# Changes to an antibody Fv modelled against an alpha/beta fold hydrolase

The target was an alpha/beta fold hydrolase from an Actinomycetota bacterium, possibly a single domain of the protein.

Target sequence: MAELIRPSTVLPAERAINYSLEQLGMKKLWVSGWSFGSDLALKYARDKRVRGLILLSPPLRFSTEDDLAFWREDGRSITALIPEFDDYLKPDQAKQRFSQIPQIELIDIKDGKHLWVGEPFVHRVLSEIVRVVAPERLPLPHEI

The binder was an antibody Fv comprising heavy and light variable domains.

Starting sequence: VH: EVQLQQSGPELVKPGASVKISCKASGYKVKVNSMNWMKQSPEKSLEWIGEINLRSDKITDNQKFKAKATLTVDKSSSTAYMQLKSLTSEDSAVYYCARQAFFYWGQGTSVTVSS VL: DIVLTQSPASLAVSLGQRATISCRASESLLDNNYNYLQWYQQKPGQPPKVLIYAGSTLNSGVPARFSGSGSGTDFSLNIHPVEEDDIAMYFCQQNLNSRPTFGGGTKLEIK

Predicted structure:
Amino acid sequence: MAELIRPSTVLPAERAINYSLEQLGMKKLWVSGWSFGSDLALKYARDKRVRGLILLSPPLRFSTEDDLAFWREDGRSITALIPEFDDYLKPDQAKQRFSQIPQIELIDIKDGKHLWVGEPFVHRVLSEIVRVVAPERLPLPHEI
Amino acid sequence: EVQLQQSGPELVKPGASVKISCKASGYKVKVNSMNWMKQSPEKSLEWIGEINLRSDKITDNQKFKAKATLTVDKSSSTAYMQLKSLTSEDSAVYYCARQAFFYWGQGTSVTVSS
Amino acid sequence: DIVLTQSPASLAVSLGQRATISCRASESLLDNNYNYLQWYQQKPGQPPKVLIYAGSTLNSGVPARFSGSGSGTDFSLNIHPVEEDDIAMYFCQQNLNSRPTFGGGTKLEIK
């Protein structure tokens, strides 16, 4: 079972995602971060009990190239969801900035913005998270 | 370790077409998009275009838009580039590379001769 | 497109000495405190290999005698001390907007 640990600022979409993962019984240590929390996860969520990272709208403003190099060498799973219209790091920039990490999975979210507003984005983001941490639970119900 | 394995060398006549493959493999390696480059003898590299392996979205260099067609087979993690209406100016080594060019295929030599 | 001008086109250096290769971009490659410039080594019959990324960050497994410096429009690759294994072509490359361009290359030889 995967357990999701969140070192990020609370937002409506993020709260719904964390609540839904807890309801799905995911007890393995996956660490998710939103925005600044993504940078915190890259910098600090390195404990051996962490199976991997899920990064939502990572700005890469507080994490360093050394932080990324750690994860390259470490090899654990990293999945980054990049909104098409993010104000800080767009999909094209994310491809370059995460490029040294061979295991990185980059997911472009069409029409998405940094703040992940709207029910369609909640379902999409949860589906991608569950695909990574508990794929046997797909597909998700439309009403979460 | 990321591995990008390209198809072998091609010797072709003017006017023909070739299709070059690039297959990604490796333990826990994810390939998000694939770039294609041309390198003529003793010349700098030229970017041909990029295909996103999840969405099939293509971004290309206008110079190569009529020359090259990019496709992908998601089930095999294989990207393809078809070059058509070949002339001697298309003789080059062609490379695939993962999105930010940290990982390159070994290259495919294409020689166009009459 | 962003033009990268490399100099010199060829360079001969004695073993143990310093080689310096310049790359100048037609517009700034700095965005959000990241320089979108990479340096490559290419030996005959081989694909390019990344030496330096982000302008100055040494890629894993690359010897410390390689270093990158500069920011914005002006970048340098330094090799010190130069060894026989360093005989190769060297390229700079930018990818600021996912439309990459490459410098013309610098051939390094040992005197």

The site centred on the helical stretch from D92 to S99, the following loop from Q100 to I104, and the strand from E105 to I107, with neighbouring helices contributing E65, R72 and E128. Binder residues carry the prefix H: (heavy) or L: (light), while target residues have none. Numbering is sequential along each chain rather than following an antibody scheme.

All structures and outcomes here were computed, and no affinity was measured. Each round was compared with the parent sequence, meaning the best design up to that point.

## Round 1. L:Y34Q/L:N97P

L:Y34Q/L:N97P was predicted to bind far worse and was discarded. In the parent sequence, L:Y34 in CDR-L1 lay against Q96 and R97, whereas L:N97 in CDR-L3 had no consistent contact. The variant could not be placed reliably on the target. Losing the aromatic surface or constraining the loop with proline could each have been responsible.

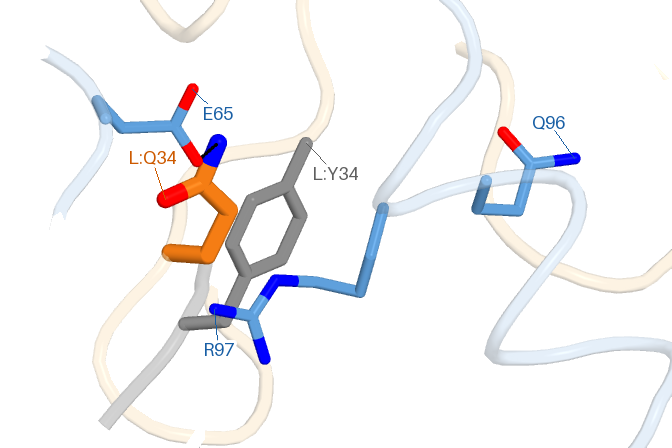
L:Y34Q near E65, Q96 and R97, with the old side chain in gray, the new one in orange and target residues in blue. Dashes in these pictures mark polar contacts in a single prediction; only those that persist from model to model count as bonds in the text.

## Round 2. L:S98A

L:S98A was predicted to be tolerated, ranking level with the parent sequence, and was not kept. Alanine rested against D92 as serine had, suggesting that the hydroxyl at this CDR-L3 position contributed little. Several heavy-chain contacts with P102 disappeared without an evident penalty.

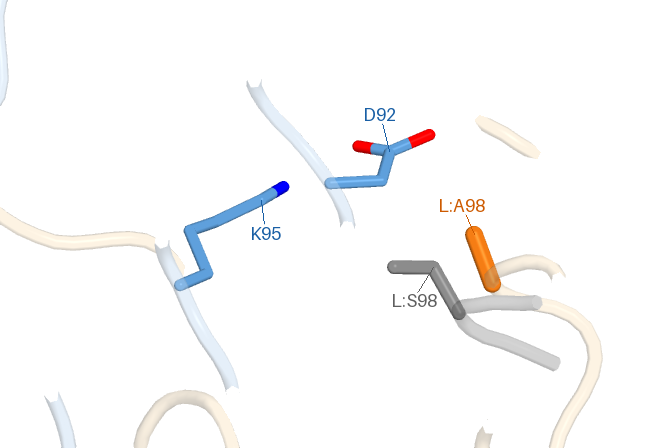
L:S98A shown with D92 and K95.

## Round 3. L:N32D

L:N32D ranked about the same as the parent sequence, which stayed in place. In CDR-L1, a hydrogen bond to R61 gave way to salt bridges with R61 and R97. The charges were complementary, but the cost of desolvating them, or the accompanying loss of H:V2 and H:K30 contacts around P102, may have cancelled any benefit.

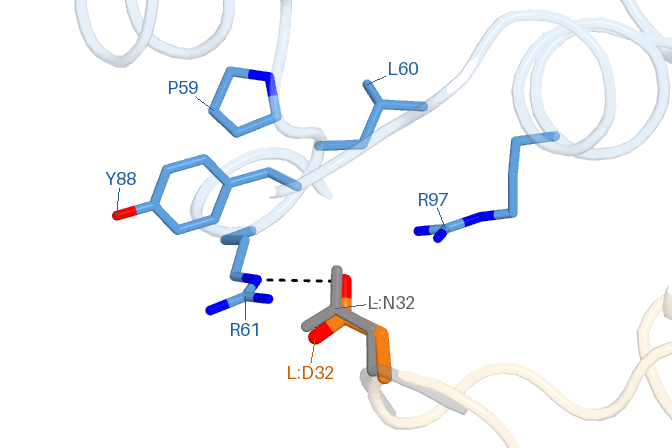
L:N32D shown with P59, L60, R61, Y88 and R97.

## Round 4. H:N32H/L:Y34F

H:N32H/L:Y34F underperformed severely in silico and was dropped. H:N32 in CDR-H1 had hydrogen-bonded to the backbone of I104 and L106, and L:Y34 had covered Q96 and R97. No dependable binding geometry emerged for the variant. Histidine may have fitted the strand poorly, or the tyrosine hydroxyl may have mattered, but the pairing left this unresolved.

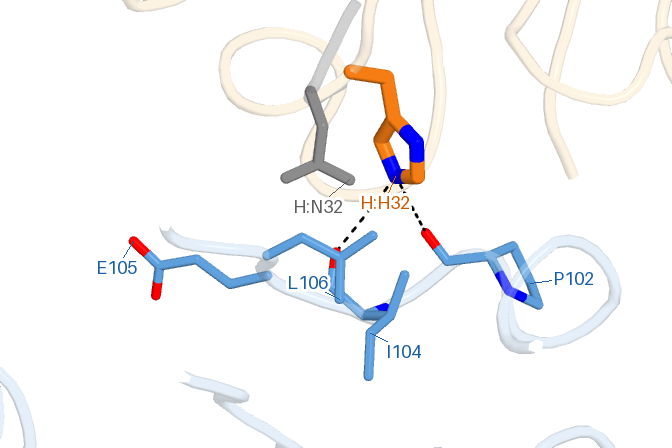
H:N32H shown with P102, I104, E105 and L106.

## Round 5. L:T57K

L:T57K was predicted to bind better and became the parent sequence. The CDR-L2 threonine had only grazed E65, whereas lysine lay along it and formed a salt bridge with D66. A longer, positively charged side chain plausibly suited this acidic patch. Elsewhere, H:Q99 gained a hydrogen bond to the I101 backbone, and some contacts with P102 were lost.

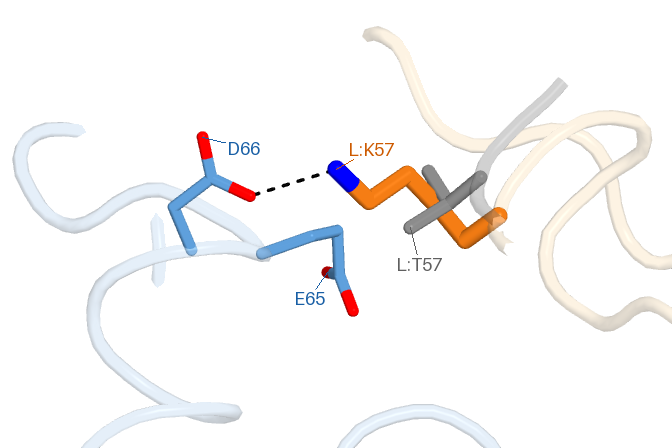
L:T57K shown with E65 and D66.

## Round 6. H:N32M

H:N32M left the ranking essentially unchanged and was not adopted. Methionine gave up the hydrogen bond to the L106 backbone but still packed against that residue, while L:N59 gained a hydrogen bond to R72. Nonpolar contact may therefore have been an adequate substitute for the amide here.

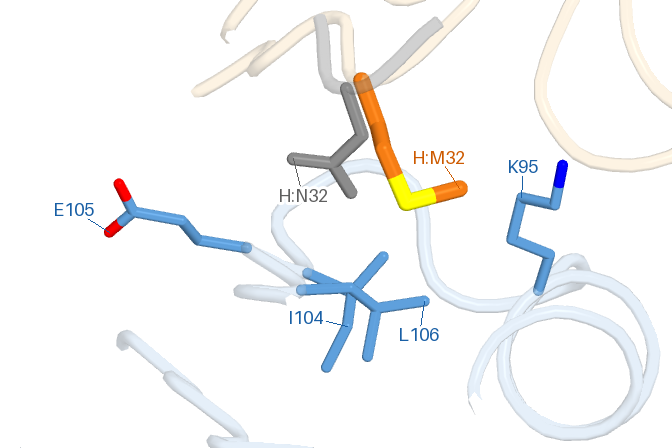
H:N32M shown with K95, I104, E105 and L106.

## Round 7. H:Q99F/L:N95G

H:Q99F/L:N95G outperformed the parent sequence in silico, and both changes were carried forward. In CDR-H3, glutamine had touched S99 and hydrogen-bonded to the I101 backbone. Phenylalanine instead packed against K95, S99, I104 and L106, a surface with enough aliphatic character to suit a ring. In CDR-L3, glycine surrendered the hydrogen bond to Q96 and made only marginal contact. Broader packing or greater loop freedom could have helped, so neither change could be credited alone.

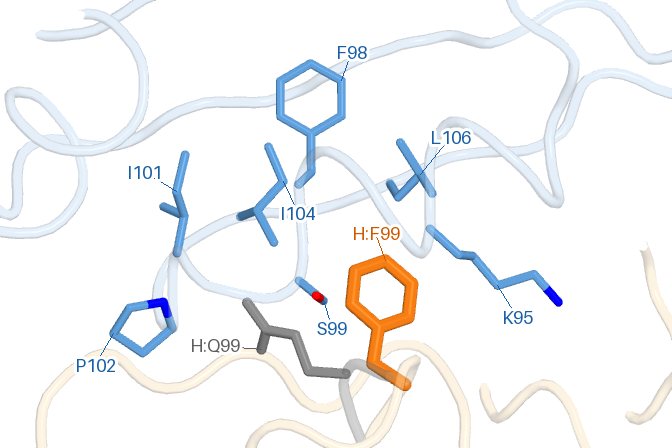
H:Q99F shown with K95, F98, S99, I101, P102, I104 and L106.

## Round 8. H:S33E/L:N33G

H:S33E/L:N33G ranked lower and was set aside. Glutamate in CDR-H1 pressed against K95, which serine had scarcely reached, but formed no salt bridge. H:F99 shifted its contact from K95 to P102, and H:R98 lost its hold on P102. Neither residue at light-chain position 33, in CDR-L1, engaged the target consistently.

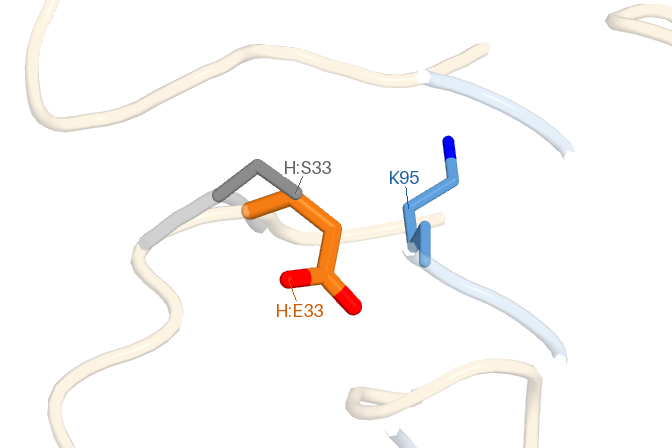
H:S33E shown with K95.

## Round 9. H:S33E

H:S33E alone was predicted to be damaging and was not retained. The same contacts shifted as in round 8, so the glycine was not needed to produce that loss. The larger glutamate probably crowded K95 and disturbed the neighbouring CDR-H3 residues. A nearby opposite charge was not enough to make an acid favorable.

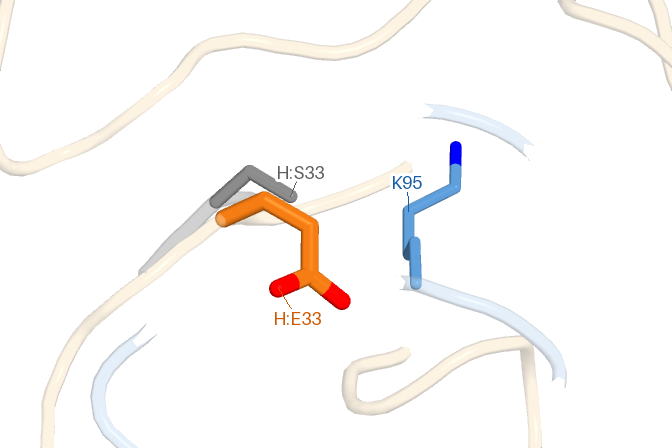
H:S33E on its own, shown with K95.

## Round 10. H:R98V/L:S98V

The variant H:R98V/L:S98V was predicted to bind worse, leaving the parent sequence unchanged. H:R98 in CDR-H3 had hydrogen-bonded to the backbone of S99 and P102, whereas the short, nonpolar valine made no lasting contact. H:F99 also lost K95 and I104, while L:V98 gained packing against D92. Removal of the arginine was the likelier cause, although it was not tested separately.

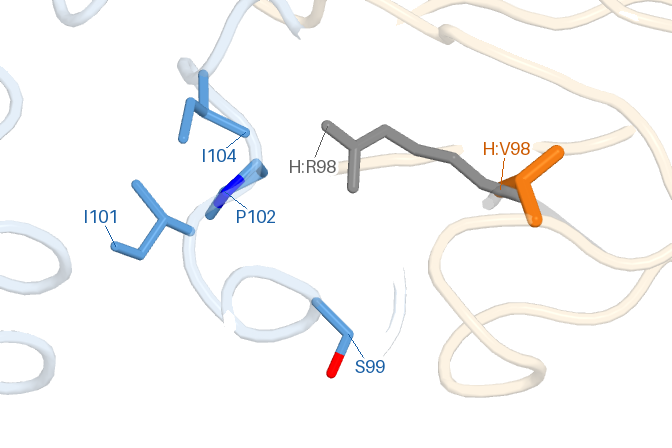
H:R98V shown with S99, I101, P102 and I104.

## Round 11. L:Y34E/L:S98Y

L:Y34E/L:S98Y underperformed in silico and was discarded. L:E34 formed a salt bridge with R97 but lost the tyrosine's packing against E65. L:Y98 packed on D92 and hydrogen-bonded to it through the backbone. Meanwhile, H:F99 lost I104, H:Y103 lost P102, and L:N32 lost its hydrogen bond to R61. The new polar contacts apparently did not offset these losses.

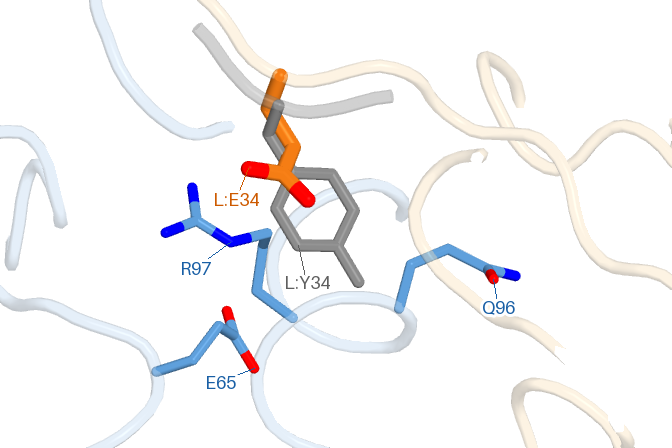
L:Y34E shown with E65, Q96 and R97.

## Round 12. L:L96F

L:L96F was predicted to be tolerated but brought no gain, so it was not kept. Both leucine and phenylalanine only brushed Q93, consistent with a CDR-L3 side chain too peripheral for extra bulk to matter.

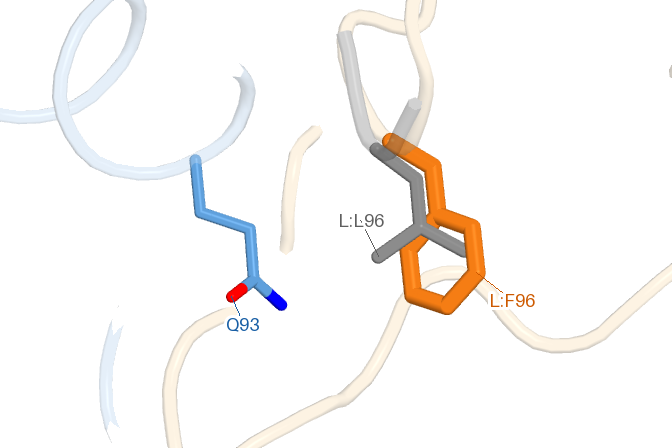
L:L96F shown with Q93.

## Round 13. L:Y34R/L:G95N

L:Y34R/L:G95N ranked far lower and was dropped. L:R34 formed a salt bridge with E65 but brought its positive charge close to R97. The restored L:N95 packed on Q96, while L:Y36 lost Q93 and R97, and L:Q38 lost its hydrogen bond to Q96. With round 11, this suggested that either charge fitted poorly between an acidic and a basic residue, though a second change was present each time.

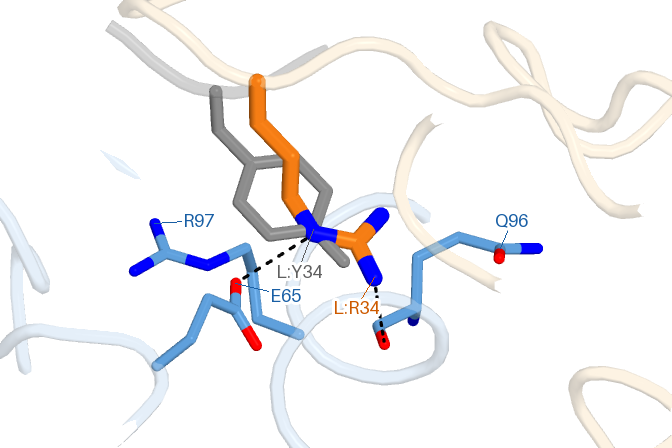
L:Y34R shown with E65, Q96 and R97.

## Round 14. H:F99N

H:F99N performed about as well as the parent sequence in silico, and phenylalanine was retained. Asparagine gave up packing against K95, I104 and L106 but hydrogen-bonded to the backbone of S99 and I101, while L:Q38 gained a hydrogen bond to S99. Polar bonding thus appeared able to replace aromatic packing, cautioning against attributing the gain in round 7 solely to the ring.

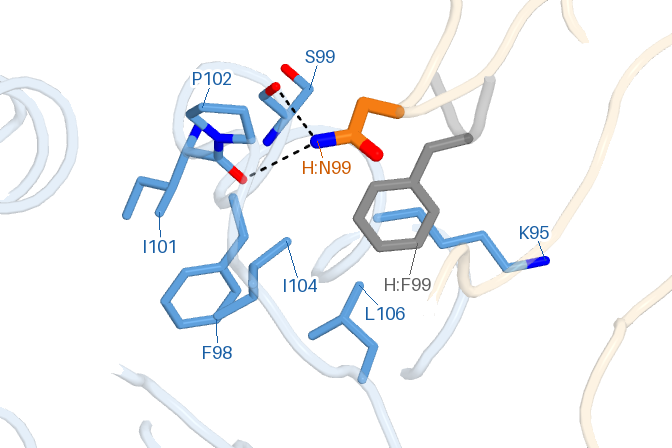
H:F99N shown with K95, F98, S99, I101, P102, I104 and L106.

## Round 15. H:L53F

H:L53F was predicted to be advantageous and became the parent sequence. Neither side chain at this CDR-H2 position made sustained contact with the target. Elsewhere, the L:L96 backbone gained a hydrogen bond to Q93, while H:Y103, L:D31 and L:N32 lost contacts. These shifts did not explain the improvement, which may have been indirect.

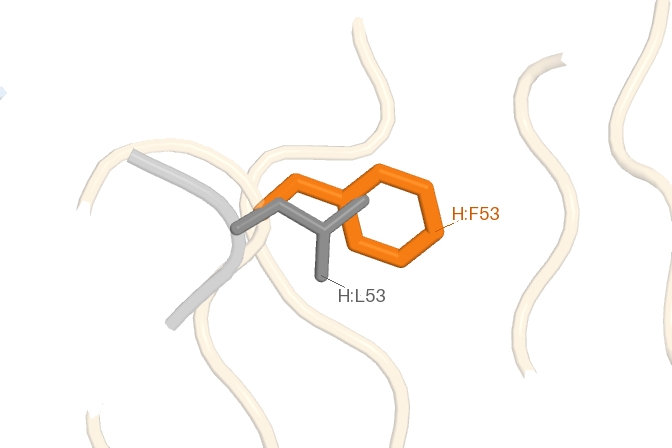
H:L53F, with no target residue near enough to be drawn.

## Final design

The best design combined H:L53F/H:Q99F with L:T57K/L:N95G. It ranked far higher than the starting sequence, although its predicted interface was only moderately confident.

Final sequence: VH: EVQLQQSGPELVKPGASVKISCKASGYKVKVNSMNWMKQSPEKSLEWIGEINFRSDKITDNQKFKAKATLTVDKSSSTAYMQLKSLTSEDSAVYYCARFAFFYWGQGTSVTVSS VL: DIVLTQSPASLAVSLGQRATISCRASESLLDNNYNYLQWYQQKPGQPPKVLIYAGSKLNSGVPARFSGSGSGTDFSLNIHPVEEDDIAMYFCQQGLNSRPTFGGGTKLEIK

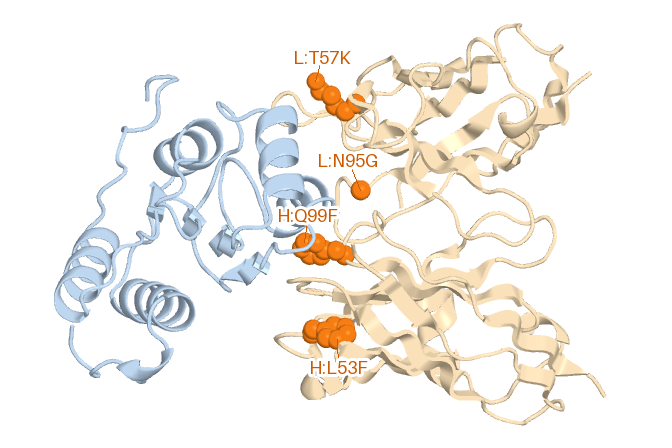
The final complex, with the target in pale blue, the binder in pale orange and side chains differing from the start as orange spheres.

## What the predictions favored at this site

The modelled interface rested on the target segment from K95 to L106. The predictions favored keeping H:R98 as a long hydrogen-bond donor to the loop backbone. Heavy-chain position 99 accepted either aromatic packing or a small amide, and position 32 either asparagine or methionine. H:E50 paired with K95, H:R54 with E128, and H:F102 packed against S99 and Q100, although none was varied.

On the light chain, the predictions favored lysine at position 57 beside E65 and D66, and tyrosine at position 34 against E65 and R97. Every variant lacking that tyrosine ranked lower, though always with another change present. L:Y36 and L:Q38, also unvaried, engaged Q96. The preferred background included L:G95, whose contribution was not isolated, and H:F53, whose benefit remained unexplained.

The predictions argued against glutamate at heavy-chain position 33 and, less directly, against shortening H:R98 or placing a charge at light-chain position 34. New salt bridges alone did not ensure better predicted binding, particularly when existing contacts were lost in exchange.